# Reading the interface of a minibinder against ESAT-6

The starting design is an 86-residue helical minibinder that lays its second and third helices along the helices of its target, the type VII secretion system protein ESAT-6 from Thermomonosporaceae.

Target sequence: MSTYPPSPGTLRSPSDPPPAGDTQRPNPEYADLYQAYQRAFESAHTLEKALDPPVRTAGDAWVGPAARGWQNDLETQRGELKKAATQILWDIYGALSKVPPFIPK

Starting design: MSVEEMEEVIEELEEEVKKSKGGSEALKIVLNQLSKLLSILESLEAEAEGQSGEERKIAEEIAEELKEASSEIEEELEKILEEISS

The binder's second helix runs along the target from Trp70 to Asp91, while its third follows the stretch from Gln35 to Trp62. All structures and effects on binding are computed estimates, untested by experiment.

Every mutation is in the binder. Each trial is compared with the reference, the best design so far, which is initially the starting design.

## 1. Glu61 to Asp and Glu72 to Asp

Would you estimate that these mutations improve, impair or maintain binding? They likely maintain it, and the reference stays.

In the third helix, Glu61 rests on the target's Thr57 and Glu72 on its Thr46. Aspartate keeps the charge but is one carbon shorter, and neither replacement holds a steady contact. These two contacts appear to contribute little.

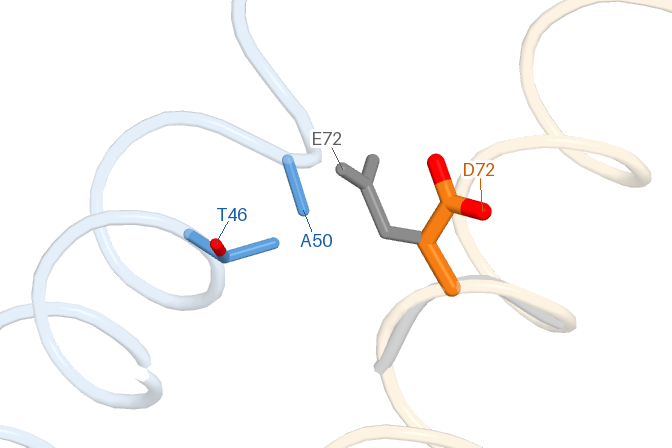
Glu72 to Asp near the target's Thr46 and Ala50, with the old side chain gray, the new one orange and target residues blue. In every panel, a dashed line is a polar contact in that particular model; the description keeps to bonds found in a majority of the models.

## 2. Ile80 to Ala

Is predicted binding enhanced by Ile80 to Ala? No, it is greatly diminished, and the mutation is dropped.

Ile80, in the third helix, sits against the target's Ala40 and Ser43, which alanine no longer reliably reaches. Binder Leu27 also loses the target's Ile88. Such small target side chains probably leave room that a bulky hydrophobic partner must fill.

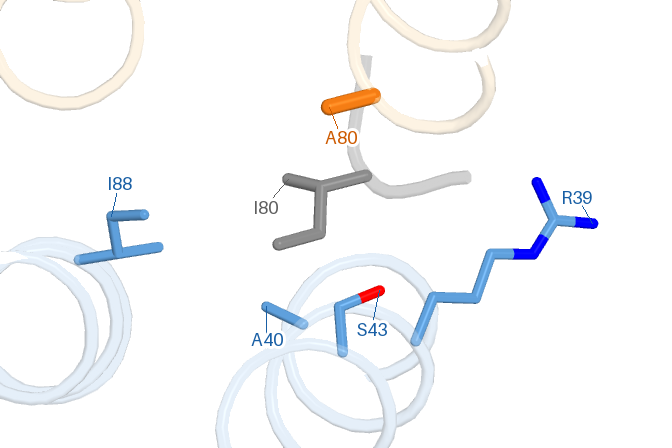
Ile80 to Ala, with the target's Arg39, Ala40, Ser43 and Ile88.

## 3. Glu61 to Lys

What is your verdict on Glu61 to Lys: a help, a hindrance or neither? Neither, by prediction, so the reference stands.

Lysine leans on the target's Thr57 as glutamate does. Threonine is uncharged, which may explain why reversing the charge matters so little.

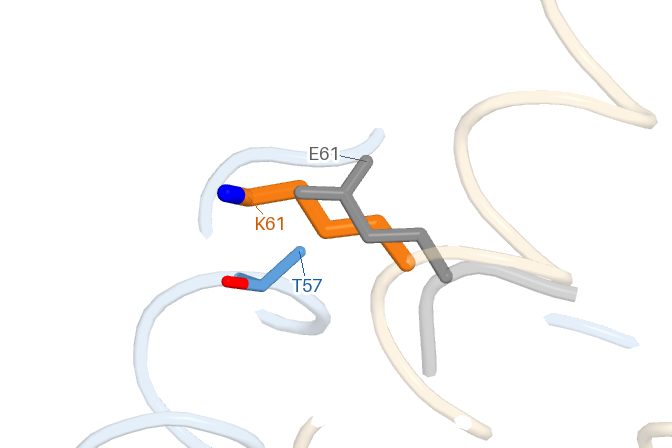
Glu61 to Lys beside the target's Thr57.

## 4. Leu37 to Asn and Glu65 to Ala

Is this pair likely to improve, impair or maintain binding? It likely impairs binding and is set aside.

Leu37, in the second helix, nestles against the target's Leu51 and Gln77, which polar asparagine only grazes. Glu65, in the third, covers the target's Pro53 and Pro54 and hydrogen-bonds to Thr57, whereas alanine keeps only Pro54. Either loss could be responsible.

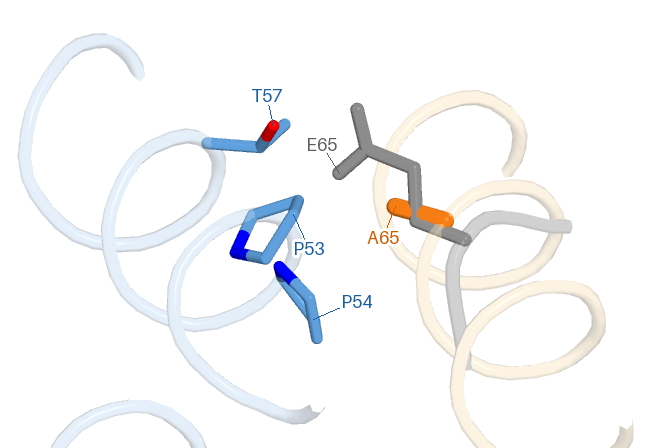
Glu65 to Ala, with the target's Pro53, Pro54 and Thr57.

## 5. Leu66 to Ala and Glu76 to Gln

Do these third-helix mutations enhance modeled binding? No, they diminish it, and neither is kept.

Gln76 preserves glutamate's hydrogen bond to the target's Ser43 and its packing against Thr46 and Leu47. Ala66, however, gives up leucine's contact with the target's Leu74, and nearby binder residues lose the target's Trp62. Lost hydrophobic packing is a plausible cause, though removing the charge at 76 may also matter.

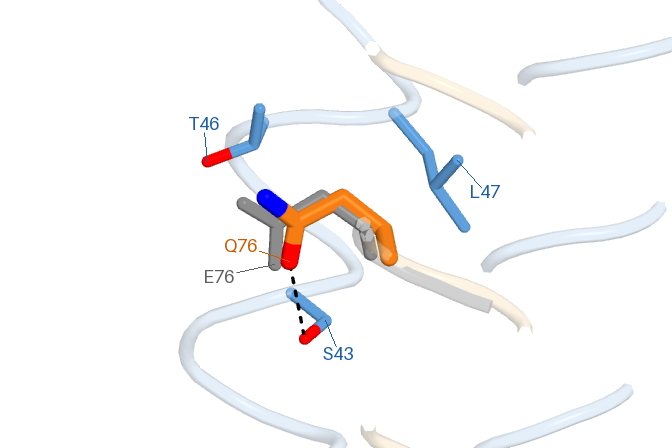
Glu76 to Gln, with the target's Ser43, Thr46 and Leu47.

## 6. Glu65 to Met

Would you call Glu65 to Met a help, a hindrance or neither? Neither, really, in the model, and the reference is unchanged.

Methionine lies against the target's Pro54 and Thr57 but gives up Pro53 and the hydrogen bond. That bond seems dispensable when a long side chain still covers the surface.

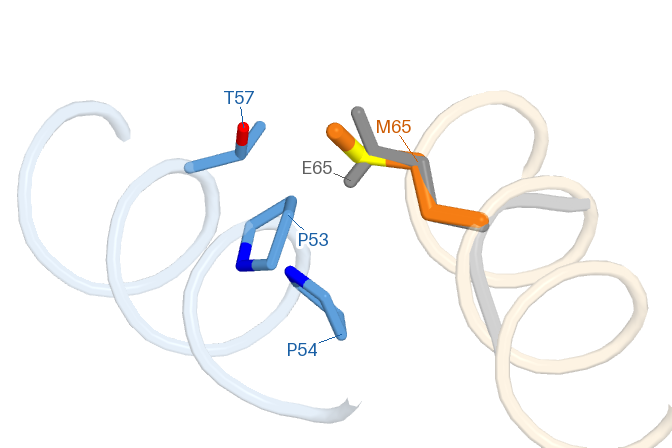
Glu65 to Met near the target's Pro53, Pro54 and Thr57.

## 7. Ile84 to Leu

Do you expect Ile84 to Leu to improve, impair or maintain binding? It likely improves binding, and this design becomes the reference.

Near the end of the third helix, isoleucine only brushes the target's Ala36 and Ile92, while leucine settles against both. Binder Gln33 also gains contact with the target's Leu81. Leucine branches farther from the backbone, which may suit both the helix and this nonpolar patch.

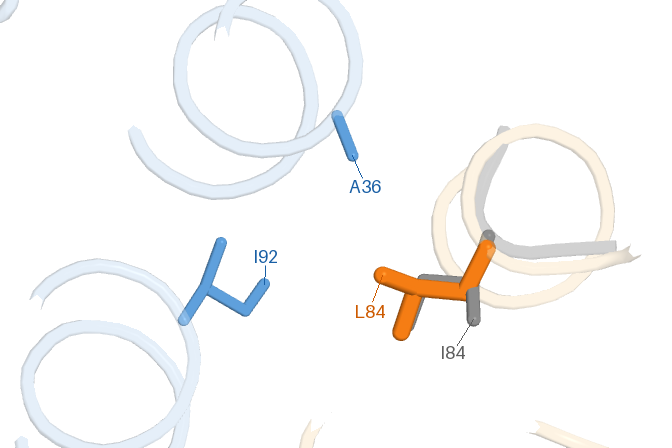
Ile84 to Leu, with the target's Ala36 and Ile92.

## 8. Lys79 to Tyr

Is binding predicted to be enhanced by Lys79 to Tyr? No, it is essentially unaltered, so lysine stays.

Both side chains rest against the target's Arg39 from the third helix. An aromatic ring can pair well with arginine, but here it brings no evident advantage.

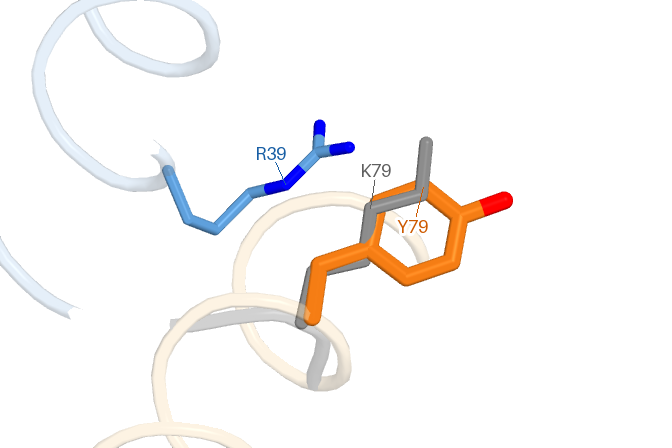
Lys79 to Tyr beside the target's Arg39.

## 9. Gly23 to Ala and Leu44 to Ile

Is this pair a help, a hindrance or neither? A help, by prediction, and both mutations join Leu84 in the new reference.

In the loop before the second helix, Gly23 skims the target's Asp91, and alanine adds only glancing contact with Ile88 and Ile92. Ile44 meets the target's Trp70 as leucine does, while binder Glu47 picks up the target's Ala66. Alanine may stiffen the loop, but these small changes do not clearly explain the gain or credit either mutation.

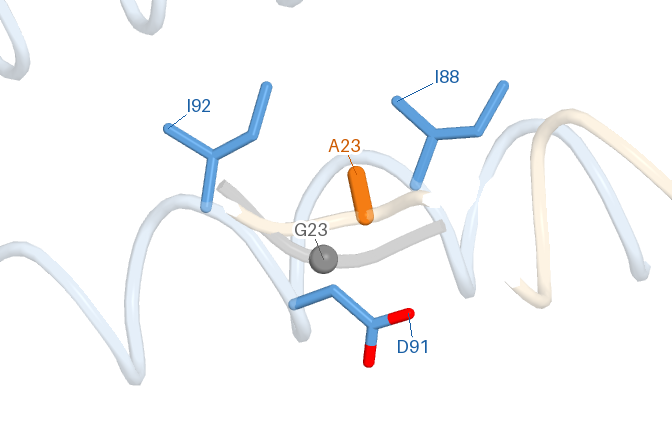
Gly23 to Ala, with the target's Ile88, Asp91 and Ile92.

## 10. Ile40 to Lys and Glu83 to Arg

By your estimate, do these mutations improve, impair or maintain binding? They likely maintain it and are not carried forward.

In the second helix, Lys40 forms a salt bridge with the target's Asp73 but loses isoleucine's contact with Leu74. In the third, Arg83 still lies along the target's Gln35, Ala36 and Arg39, without glutamate's hydrogen bond to Gln35. Gains and losses may cancel.

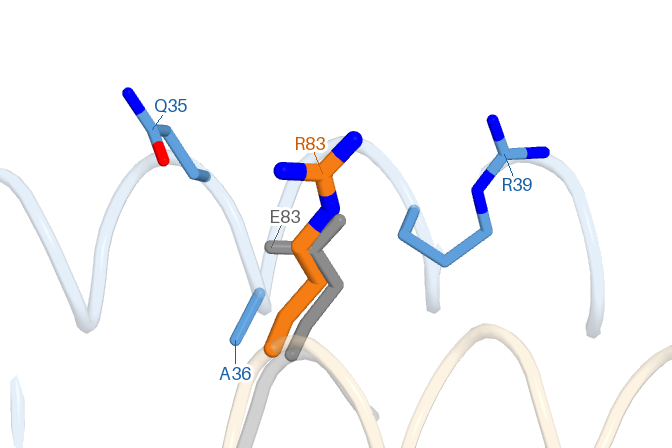
Glu83 to Arg, with the target's Gln35, Ala36 and Arg39.

## 11. Ala26 to Leu and Lys36 to Ile

Does this second-helix pair enhance computed binding? No, it diminishes it, and the reference holds.

Leu26 keeps alanine's partners, the target's Gln87 and Ile88, and Ile36 keeps lysine's, the target's Gln77. Yet binder Leu27 loses the target's Ile88, and binder Gln33 loses its packing and backbone hydrogen bond with the target's Leu81. The new side chains may unseat the helix.

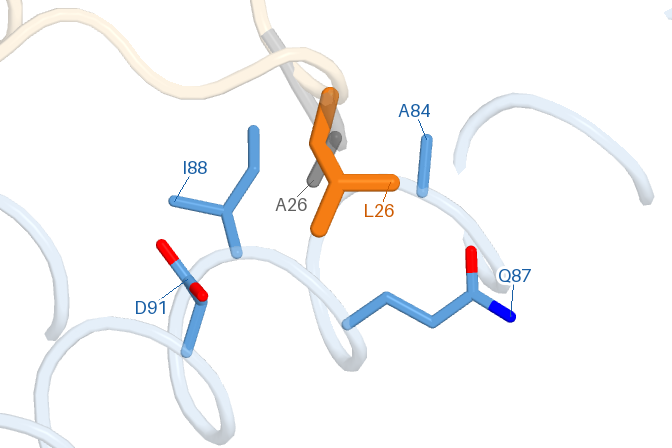
Ala26 to Leu, with the target's Ala84, Gln87, Ile88 and Asp91.

## 12. Leu84 to Met

How would you judge Leu84 to Met: a help, a hindrance or neither? Neither, as modeled, so leucine remains.

Methionine loses the target's Ile92 and only grazes Ala36, while binder Ser24 gains a hydrogen bond to the target's Asp91. Leucine's direct contacts may therefore be only part of its advantage over isoleucine. Like leucine, methionine is unbranched near the backbone and fits helices well.

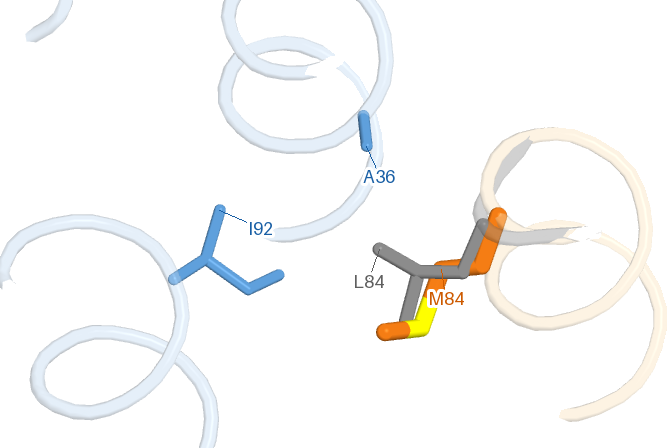
Leu84 to Met near the target's Ala36 and Ile92.

## 13. Lys79 to His

Is Lys79 to His likely to improve, impair or maintain binding? It likely maintains binding, leaving the reference as it is.

Histidine keeps contact with the target's Arg39 and removes the close pairing of positive charges. Given the similar result with tyrosine, that repulsion probably costs little.

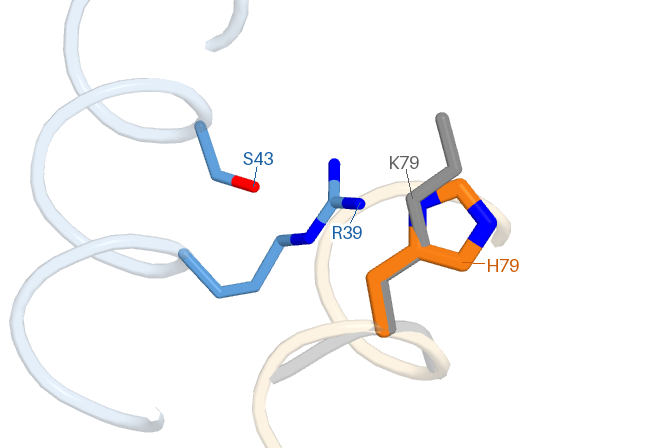
Lys79 to His, with the target's Arg39 and Ser43.

## 14. Glu65 to Phe and Glu83 to Trp

Is predicted binding enhanced by these aromatic replacements? No, it is diminished, and both are discarded.

Phe65 covers the target's Pro53, Pro54 and Thr57 without the hydrogen bond. Trp83 trades the target's Gln35 for Ala40, while binder Ile80 loses Ala40 and binder Lys79 loses the target's Arg39. Earlier trials tolerate losing each glutamate's hydrogen bond, so crowding is a likelier cause, perhaps of Ile80 by tryptophan, though neither mutation is tested alone.

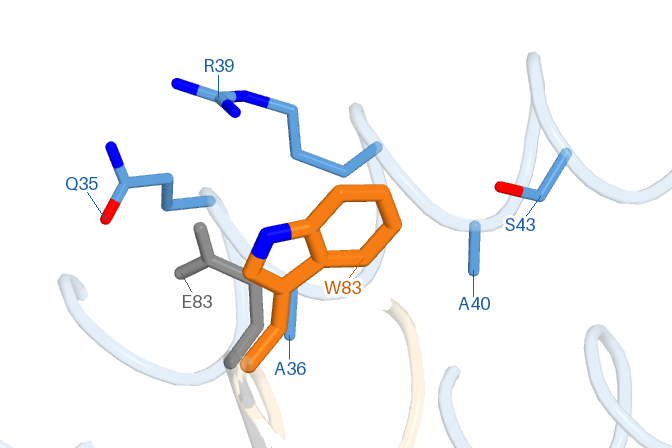
Glu83 to Trp, with the target's Gln35, Ala36, Arg39, Ala40 and Ser43.

## 15. Ala26 to Val and Lys36 to Leu

What do you make of this pair: a help, a hindrance or neither? A predicted hindrance, so the reference stays.

Val26 adds the target's Ala84 to alanine's contacts, and Leu36 still meets the target's Gln77. However, binder Val30 and Gln33 both lose the target's Leu81. As in trial 11, the second helix seems to sit less well, and either position could be the cause.

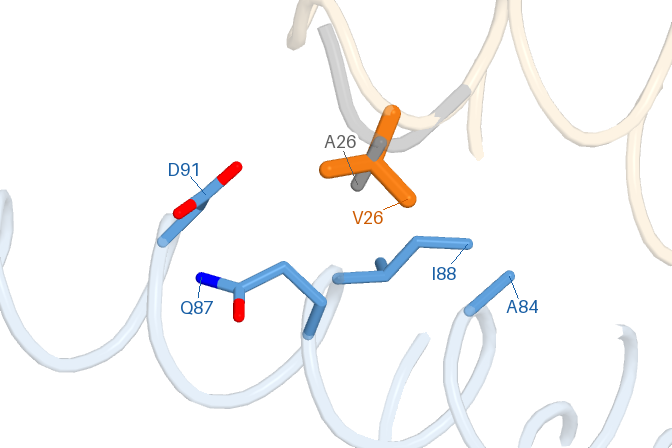
Ala26 to Val, with the target's Ala84, Gln87, Ile88 and Asp91.

## 16. Gly22 to Ile

Would you estimate that Gly22 to Ile improves, impairs or maintains binding? It likely improves binding and gives a new reference.

This loop glycine has no steady contact, whereas isoleucine reaches the target's Asp91, Ile92 and Ala95. Binder Ala23 also settles against Asp91. The new side chain probably helps by covering nonpolar surface that glycine leaves open.

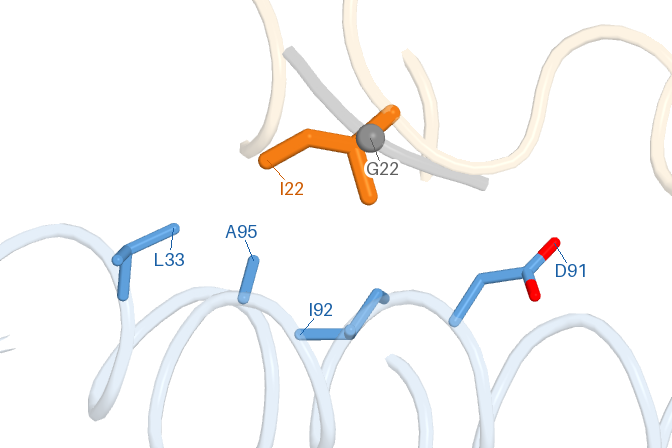
Gly22 to Ile, with the target's Leu33, Asp91, Ile92 and Ala95.

## What this target wants from a binder

The best design carries Gly22 to Ile, Gly23 to Ala, Leu44 to Ile and Ile84 to Leu. It is predicted to bind far better than the start, with a confidently modeled interface.

Final design: MSVEEMEEVIEELEEEVKKSKIASEALKIVLNQLSKLLSILESIEAEAEGQSGEERKIAEEIAEELKEASSEIEEELEKILEELSS

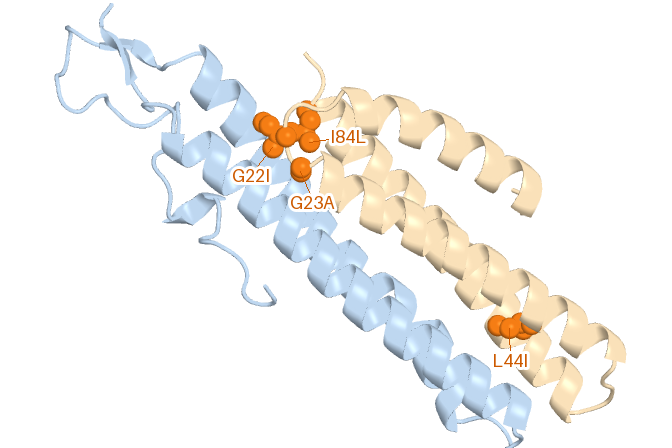
The final complex, with the target pale blue, the binder pale orange and side chains that differ from the start as orange spheres.

The predictions favor well-fitted hydrophobic side chains: isoleucine at binder position 80 against the target's Ala40 and Ser43, and isoleucine at 22 and leucine or methionine at 84 near the target's Ile92. Paired mutations also support keeping binder Leu37 and Leu66, which meet the target's Leu51 and Leu74, and combining Ala23 with Ile44.

Binder positions 61 and 79 look permissive, and neither adding a salt bridge at 40 (alongside Arg83) nor relieving repulsion at 79 brings a predicted gain. The predictions argue against shrinking the hydrophobic contacts, placing large aromatics at both 65 and 83, or replacing Ala26 and Lys36 together with branched hydrophobic residues, which costs the second helix contacts with the target's Leu81.